A tryptophan on a helix is the most distinctive residue of this site, offering a broad aromatic face and a ring NH that can donate a hydrogen bond. It belongs to a Halobacterium protein of the polyketide cyclase / dehydrase and lipid transport family, and the binder is a nanobody.

Target sequence: MRDVERTRRVRGTPAEVLRLLSPTTVVDWEGSFDVFDVDADGDDTVVTAGGTGVKLRLRFVELDDGYRYEQVGGGGPFEEMTTRLRVTAEDEGARVTAASSVAFGSPVPFADRVAAWKRGGELDRLLDRIDAET

Starting nanobody: QVQLVETGGGLVQPGGSLRLSCTASGFDFSNQVMTWYRQAPGKQRELVAVIDATGSDTNYTDSVRGRFTISRDNTKNMVYLQMNSLKPEDTAVYYCNVFATSSWGQGTQVTVSS

Co-folded model of the target and the binder:
């Protein structure tokens, strides 16, 4: 299990940033997968996404200041992945923090390091796009 | 559809060199972490090398570090594995792939034997 965190100061207010974000835009802006379907599961949203021969499901919990989401079911790119996406006020704008925990499910430390590296790139792309849109 | 075609394998003596190539299609290659795996008879498939989307960061399993070099050409949608100082324990079918995917090509056989 490896932890990955990225943070970015953006010009938009927290409300402006939160209006850009949805389970769909988060998956799209991370840049690894295409969204196939979006379903309700009680108050949660389940996104089915895929590409490159991989199909995954992500459960999103909407919070006052962003999202918590995790890979659910089998067949995804990770054994485990959870992410907290948080938008807080900072000066005249906002700070966006994305923190993930990932495991690839291989006993060798090399595979978990690569999984963390892949996840870091996804979070960088998400935050880059949020920055560009504000 | 994702397609991965590995070439460049063959029979080589210990201490020799081979260069493997992988042609990829059916996905946005320039956004993906690419990998080489290998599978020896009766063993699990193991990760050998990985390269980030831009080609600037690489990593290797310890048994090949310093001997193998992964590289990519995003204009041709190709990934390479330069294998130097080959040992009999490097004998395996080698596969390229998108990291953490279930789509596999046929691979290319590398045999290191005197």
């Amino acid at each position: 299990m490896r932890d990955v965190e990225r943070t970015r100061r953006v010009r938009g207010t927290p409300a402006e940033v939160l209006r850009l974000l949805s389970p769909t835009t988060v998956v799209d802006w991370e840049g690894s997968f295409d969204v196939f379907d979006v379903d309700a599961d009680g108050d949660d949203t389940v996104v089915t996404a895929g590409g490159t021969g991989v199909k995954l499901r992500l459960r999103f919990v909407e919070l006052d200041d962003g999202y918590r989401y995790e890979q659910v079911g089998g067949g995804g790119p990770f054994e485990e992945m959870t992410t907290r996406l948080r938008v807080t006020a900072e000066d005249e704008g906002a700070r966006v923090t994305a923190a993930s925990s990932v495991a690839f499910g291989s006993p060798v430390p090399f595979a978990d390091r690569v999984a963390a590296w892949k996840r870091g790139g996804e979070l960088d792309r998400l935050l880059d796009r949020i920055d560009a849109e504000t | 559809q994702v397609q991965l075609v590995e070439t460049g394998g063959g029979l080589v003596q210990p201490g020799g060199s081979l260069r493997l190539s992988c042609t990829a299609s059916g996905f946005d290659f320039s956004n993906q972490v690419m990998t080489w795996y290998r599978q020896a008879p009766g063993k699990q498939r193991e990760l050998v090398a990985v390269i980030d989307a831009t080609g600037s960061d690489t990593n290797y399993t310890d048994s090949v570090r310093g001997r193998f070099t992964i590289s990519r050409d995003n204009t041709k949608n190709m990934v390479y594995l330069q294998m130097n100082s080959l040992k009999p324990e490097d004998t395996a079918v080698y596969y390229c792939n998108v990291f953490a995917t279930s789509s596999w090509g046929q691979g290319t056989q590398v045999t290191v034997s005197s």

Numbering runs sequentially along each chain, with no antibody scheme. Every structure and binding outcome here is computed rather than measured.

At the start, the nanobody's CDR2 lies against the target's helical residues Phe110, Val114 and that tryptophan, Trp117. CDR3 reaches the same helical stretch and the loops around Thr52, Pro77 and Phe104. Each variant is built on the running best and compared with it.

True or false: D52R in CDR2, together with S102Q in CDR3, would favor binding.

Prediction: true, and this becomes the running best. Asp52 only grazed the target's Trp117, whereas the longer arginine lies against it and hydrogen bonds to its backbone. The binder's Val33 and Asp57 also gain contacts with Trp117, while positions 101 and 102 lose their hydrogen bonds to the target's Thr52 and Gly53. Neither change can be credited alone.

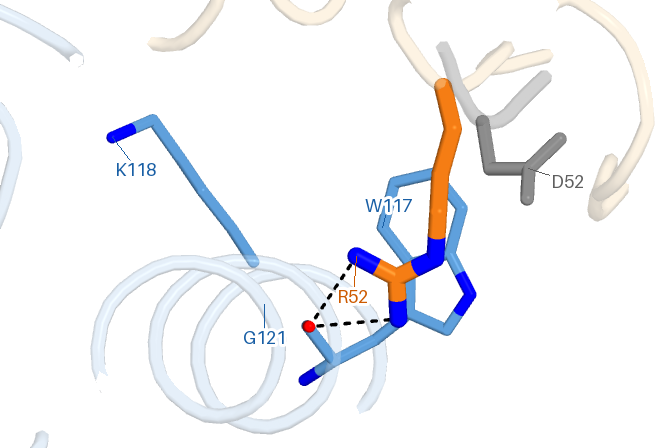
D52R beside the target's Trp117, Lys118 and Gly121, with the old side chain gray, the new one orange and target residues blue. Dashes in these pictures mark polar contacts in a single prediction; the text follows the consensus of the predictions, so the two can differ.

Weaker or stronger: the binder with V50I in CDR2?

Prediction: weaker. Val50 nestles against the target's Val114 and Trp117, and with isoleucine the complex cannot be modelled reliably. The space may be too tight for one more carbon.

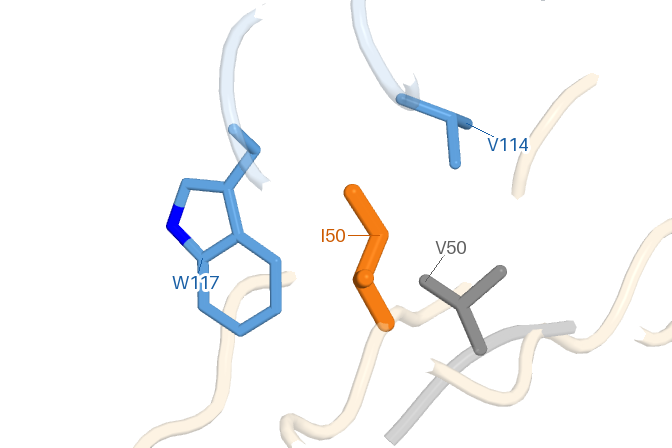
V50I with the target's Val114 and Trp117.

How does D57N, in CDR2, look for binding?

Prediction: very poor; binding deteriorates sharply. Asp57 rests on the target's Trp117 and hydrogen bonds to it, but the asparagine variant has no dependable placement. The two side chains are nearly the same shape, which suggests the negative charge matters.

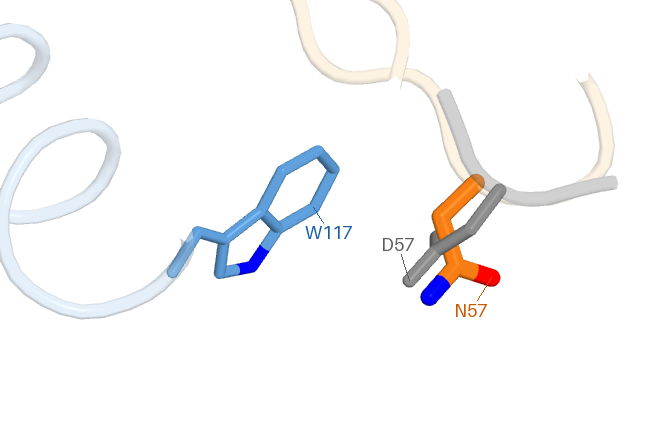
D57N with the target's Trp117.

True or false: R52N, in CDR2, would favor binding.

Prediction: false; binding would be about the same, so Arg52 stays. Asparagine still touches the target's Trp117, although the hydrogen bonds from binder positions 52 and 57 to that residue disappear. New contacts, including the binder's Val33 with the target's Lys118, may compensate. Arginine itself seems dispensable.

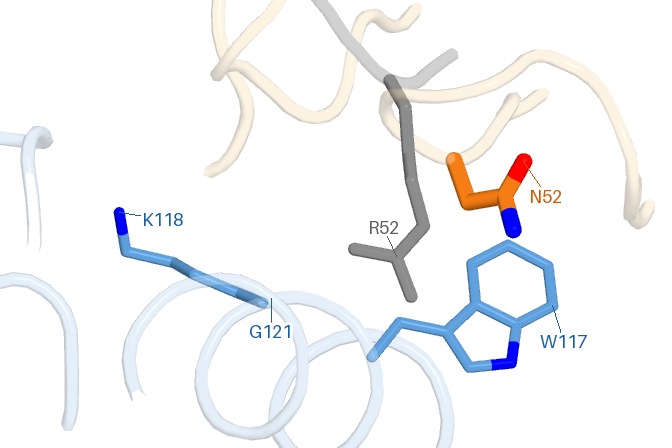
R52N with the target's Trp117, Lys118 and Gly121.

Weaker or stronger: the binder with F27L in CDR1 and F99M in CDR3?

Prediction: much weaker. Phe27 only brushes the target's Gly51, but Phe99 sits among its Phe78, Phe104, Val114, Ala115 and Lys118. The variant yields no trustworthy complex. Flexible methionine may fill that greasy pocket less well than a flat ring, though either change could be responsible.

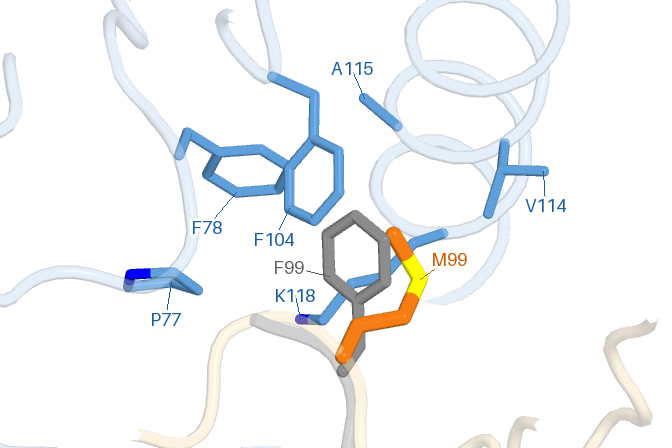
F99M with the target's Pro77, Phe78, Phe104, Val114, Ala115 and Lys118.

How does V50W with D57F, both in CDR2, look for binding?

Prediction: very poor, with a large drop. Val50 and Asp57 both meet the target's Trp117, and with large aromatic rings in their place the docking is uncertain. Crowding at 50 and the loss of charge and hydrogen bonding at 57 are both plausible causes.

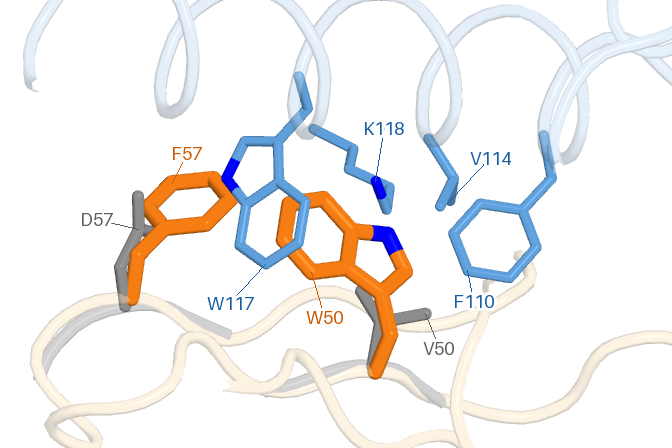
V50W and D57F laid onto the earlier design's pose, with the target's Phe110, Val114, Trp117 and Lys118.

True or false: V50L, in CDR2, would favor binding.

Prediction: false; it would disfavor binding. As with isoleucine, no convincing arrangement replaces valine's fit against the target's Val114 and Trp117. Both side chains are hydrophobic but branch differently, so size looks like the shared problem.

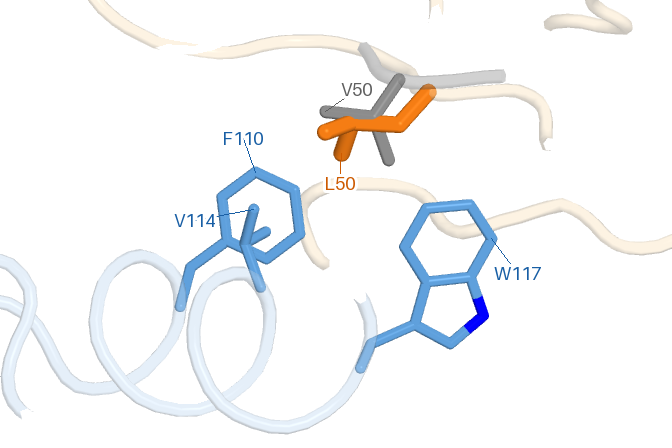
V50L with the target's Phe110, Val114 and Trp117.

Weaker or stronger: the binder with F27H in CDR1?

Prediction: much weaker. The histidine variant cannot be placed with confidence, which Phe27's faint contact with the target's Gly51 does not explain. A phenylalanine here often tucks into the nanobody itself, so a polar ring may unsettle CDR1.

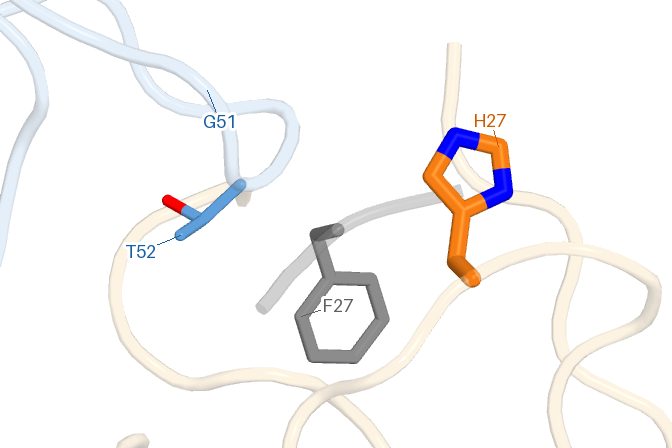
F27H laid onto the earlier design's pose, with the target's Gly51 and Thr52.

How does T54S, in CDR2, look for binding?

Prediction: unremarkable, with binding essentially unchanged. Neither threonine nor serine makes lasting contact with the target, so the missing methyl group probably has little to do. Thr54 stays.

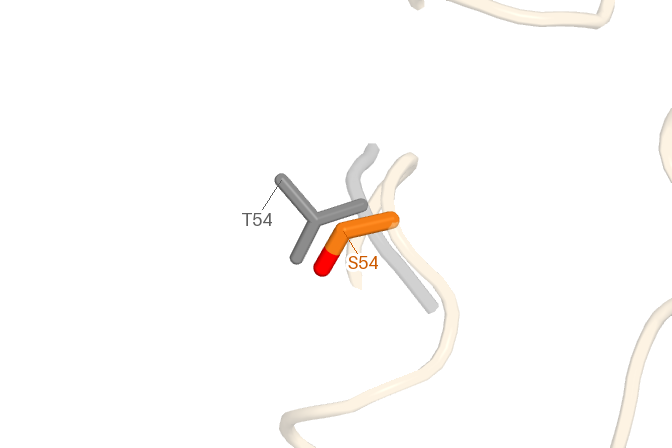
T54S, with no target residue close enough to draw.

True or false: T101S, in CDR3, would favor binding.

Prediction: true, and Ser101 joins the running best. Both side chains skim the target's Thr52, Gly53 and Val54, so the contacts do not explain the gain. An unbranched residue may let CDR3 settle more easily beside that loop.

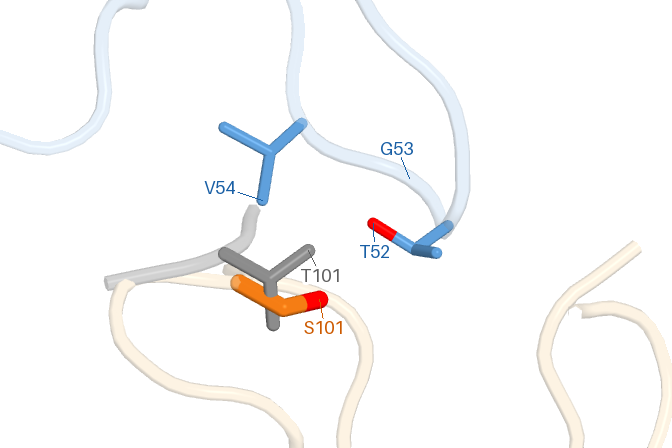
T101S with the target's Thr52, Gly53 and Val54.

Weaker or stronger: the binder with V33I in CDR1 and A100M in CDR3?

Prediction: weaker. Position 33 shifts from the target's Trp117 to Lys118, and Met100 adds Phe104 to alanine's contact with Pro77. Meanwhile, hydrogen bonds vanish between the binder's Gln32 and the target's Ser32, and between Asp57 and Trp117. The added bulk may nudge the binder out of position, though the two changes cannot be separated.

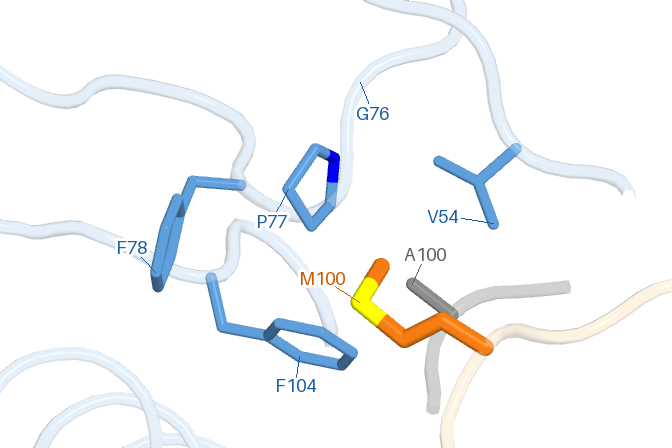
A100M with the target's Val54, Gly76, Pro77, Phe78 and Phe104.

How does D28N in CDR1, with A53P in CDR2, look for binding?

Prediction: promising; binding improves, and both are carried forward. Position 28 stays clear of the target, while Pro53 comes just within reach of its Arg125. The binder's Asn31 gains a hydrogen bond to the backbone of the target's Gly31. Proline may stiffen CDR2, or losing a charge may suit the largely acidic target, but neither change is tested alone.

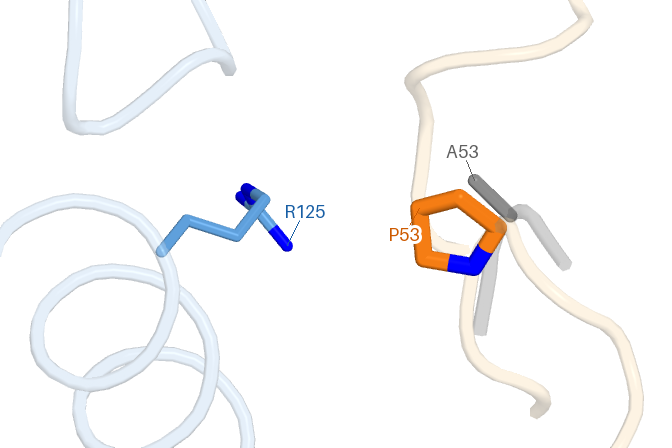
A53P with the target's Arg125.

True or false: D57E, in CDR2, would favor binding.

Prediction: true, and Glu57 enters the running best. Like aspartate, it leans on the target's Trp117 and hydrogen bonds to it. The charge is preserved, and the extra methylene may let the carboxylate reach a more comfortable geometry.

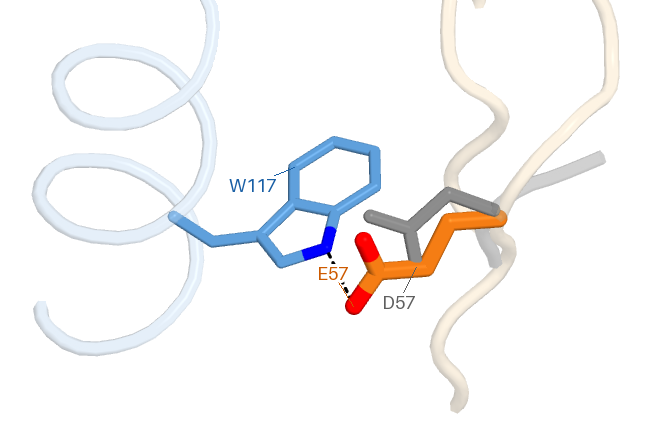
D57E with the target's Trp117.

Weaker or stronger: the binder with F27R in CDR1 and T58L in CDR2?

Prediction: much weaker. Arg27 meets the target's Asp34 instead of Gly51 and Thr52, and Leu58 gives up threonine's light touch on Trp117. The binder's Asn28 gains a hydrogen bond to Asp34, but Arg52 and Glu57 lose theirs to Trp117. Given the histidine result, removing Phe27 is the likelier cause, though T58L may contribute.

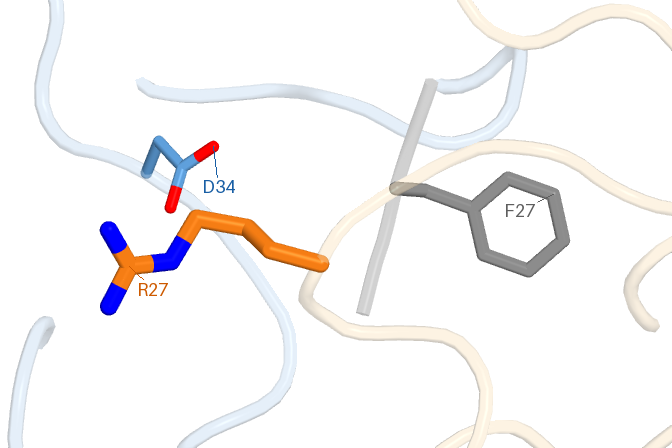
F27R with the target's Asp34, the old binder laid onto the new pose.

How does E57N, in CDR2, look for binding?

Prediction: very poor; binding falls steeply. Asparagine keeps both the packing and the hydrogen bond with the target's Trp117, so those contacts cannot account for it. Together with D57N, this points to charge: a carboxylate is a stronger hydrogen bond acceptor than an amide, and may also benefit from the neighboring Lys118 on the target.

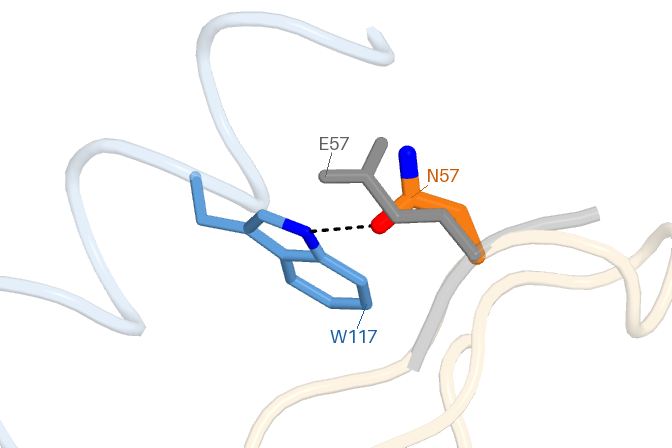
E57N with the target's Trp117.

True or false: F99H, in CDR3, would favor binding.

Prediction: false; it would strongly disfavor binding. Phe99 is surrounded by the target's Pro77, Phe104, Val114, Ala115 and Lys118, and histidine leaves no reliable model of the complex. Its smaller, polar ring probably pays to shed water without finding good partners in this mostly nonpolar pocket.

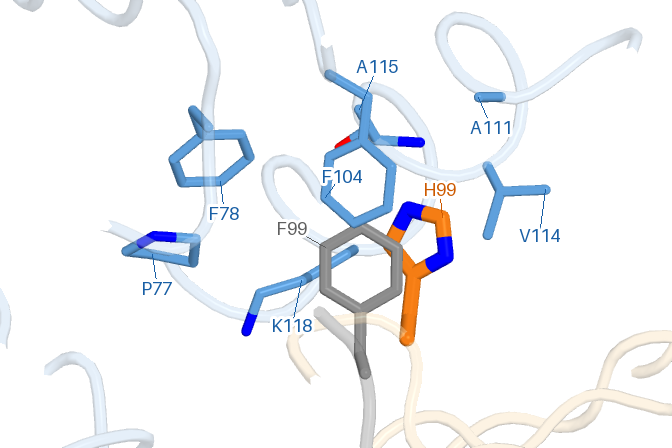
F99H with the target's Pro77, Phe78, Phe104, Ala111, Val114, Ala115 and Lys118.

Weaker or stronger: the binder with V33I in CDR1 and E57R in CDR2?

Prediction: much weaker. Ile33 adds the target's Val114 to valine's contacts with Trp117 and Lys118. Arg57 still lies against Trp117 but no longer hydrogen bonds to it, and the binder's Arg52 loses its backbone bond there too. The reversed charge fits the earlier losses at 57, although V33I may share the blame.

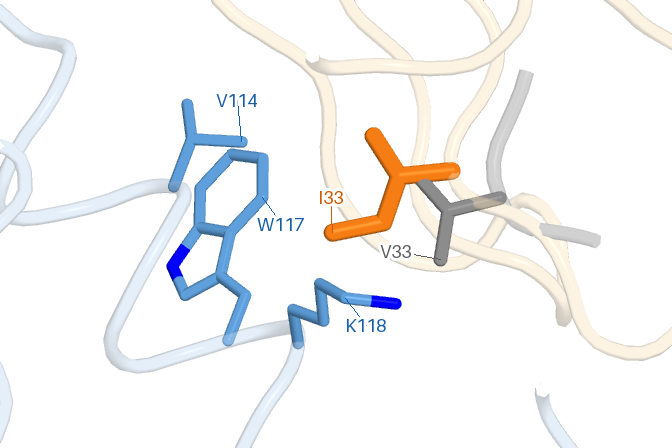
V33I with the target's Val114, Trp117 and Lys118.

The best design overall carries D28N, D52R, A53P, D57E, T101S and S102Q. It is predicted to bind far better than the start, with a confidently modelled interface.

Final nanobody: QVQLVETGGGLVQPGGSLRLSCTASGFNFSNQVMTWYRQAPGKQRELVAVIRPTGSETNYTDSVRGRFTISRDNTKNMVYLQMNSLKPEDTAVYYCNVFASQSWGQGTQVTVSS

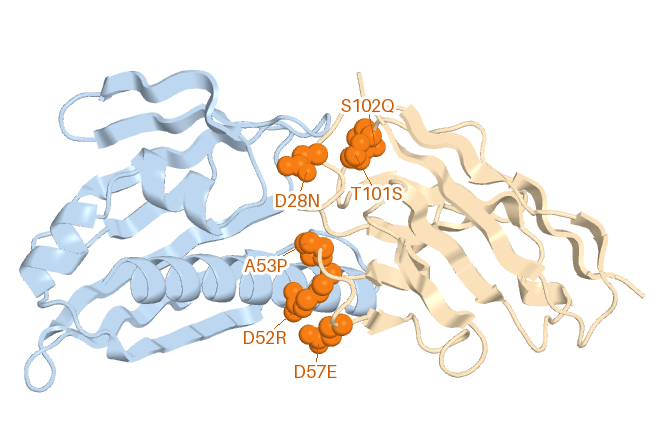
The final complex, with the target pale blue, the binder pale orange and side chains that differ from the start as orange spheres.

For this target, the predictions favor a binder that surrounds Trp117 and fills the hydrophobic pocket beside Phe104 and Val114. On the nanobody, that means an acid at 57, preferably glutamate, a small valine at 50 and a phenylalanine at 99. Phe27 is worth keeping despite its slight contact with the target. Position 52 accepts arginine or asparagine, and serine is preferred to threonine at 101. The framework's Leu47 and CDR2's Asn59 help cover the target's Phe110, though neither was varied.

The predictions argue against losing the charge at 57, enlarging 50, or putting a polar ring at 27 or 99. Added bulk at 33 and 100 also looks unhelpful, although it was only tried in paired changes. Extra contacts alone are a poor guide here, since several variants gain them and are still predicted to bind more weakly.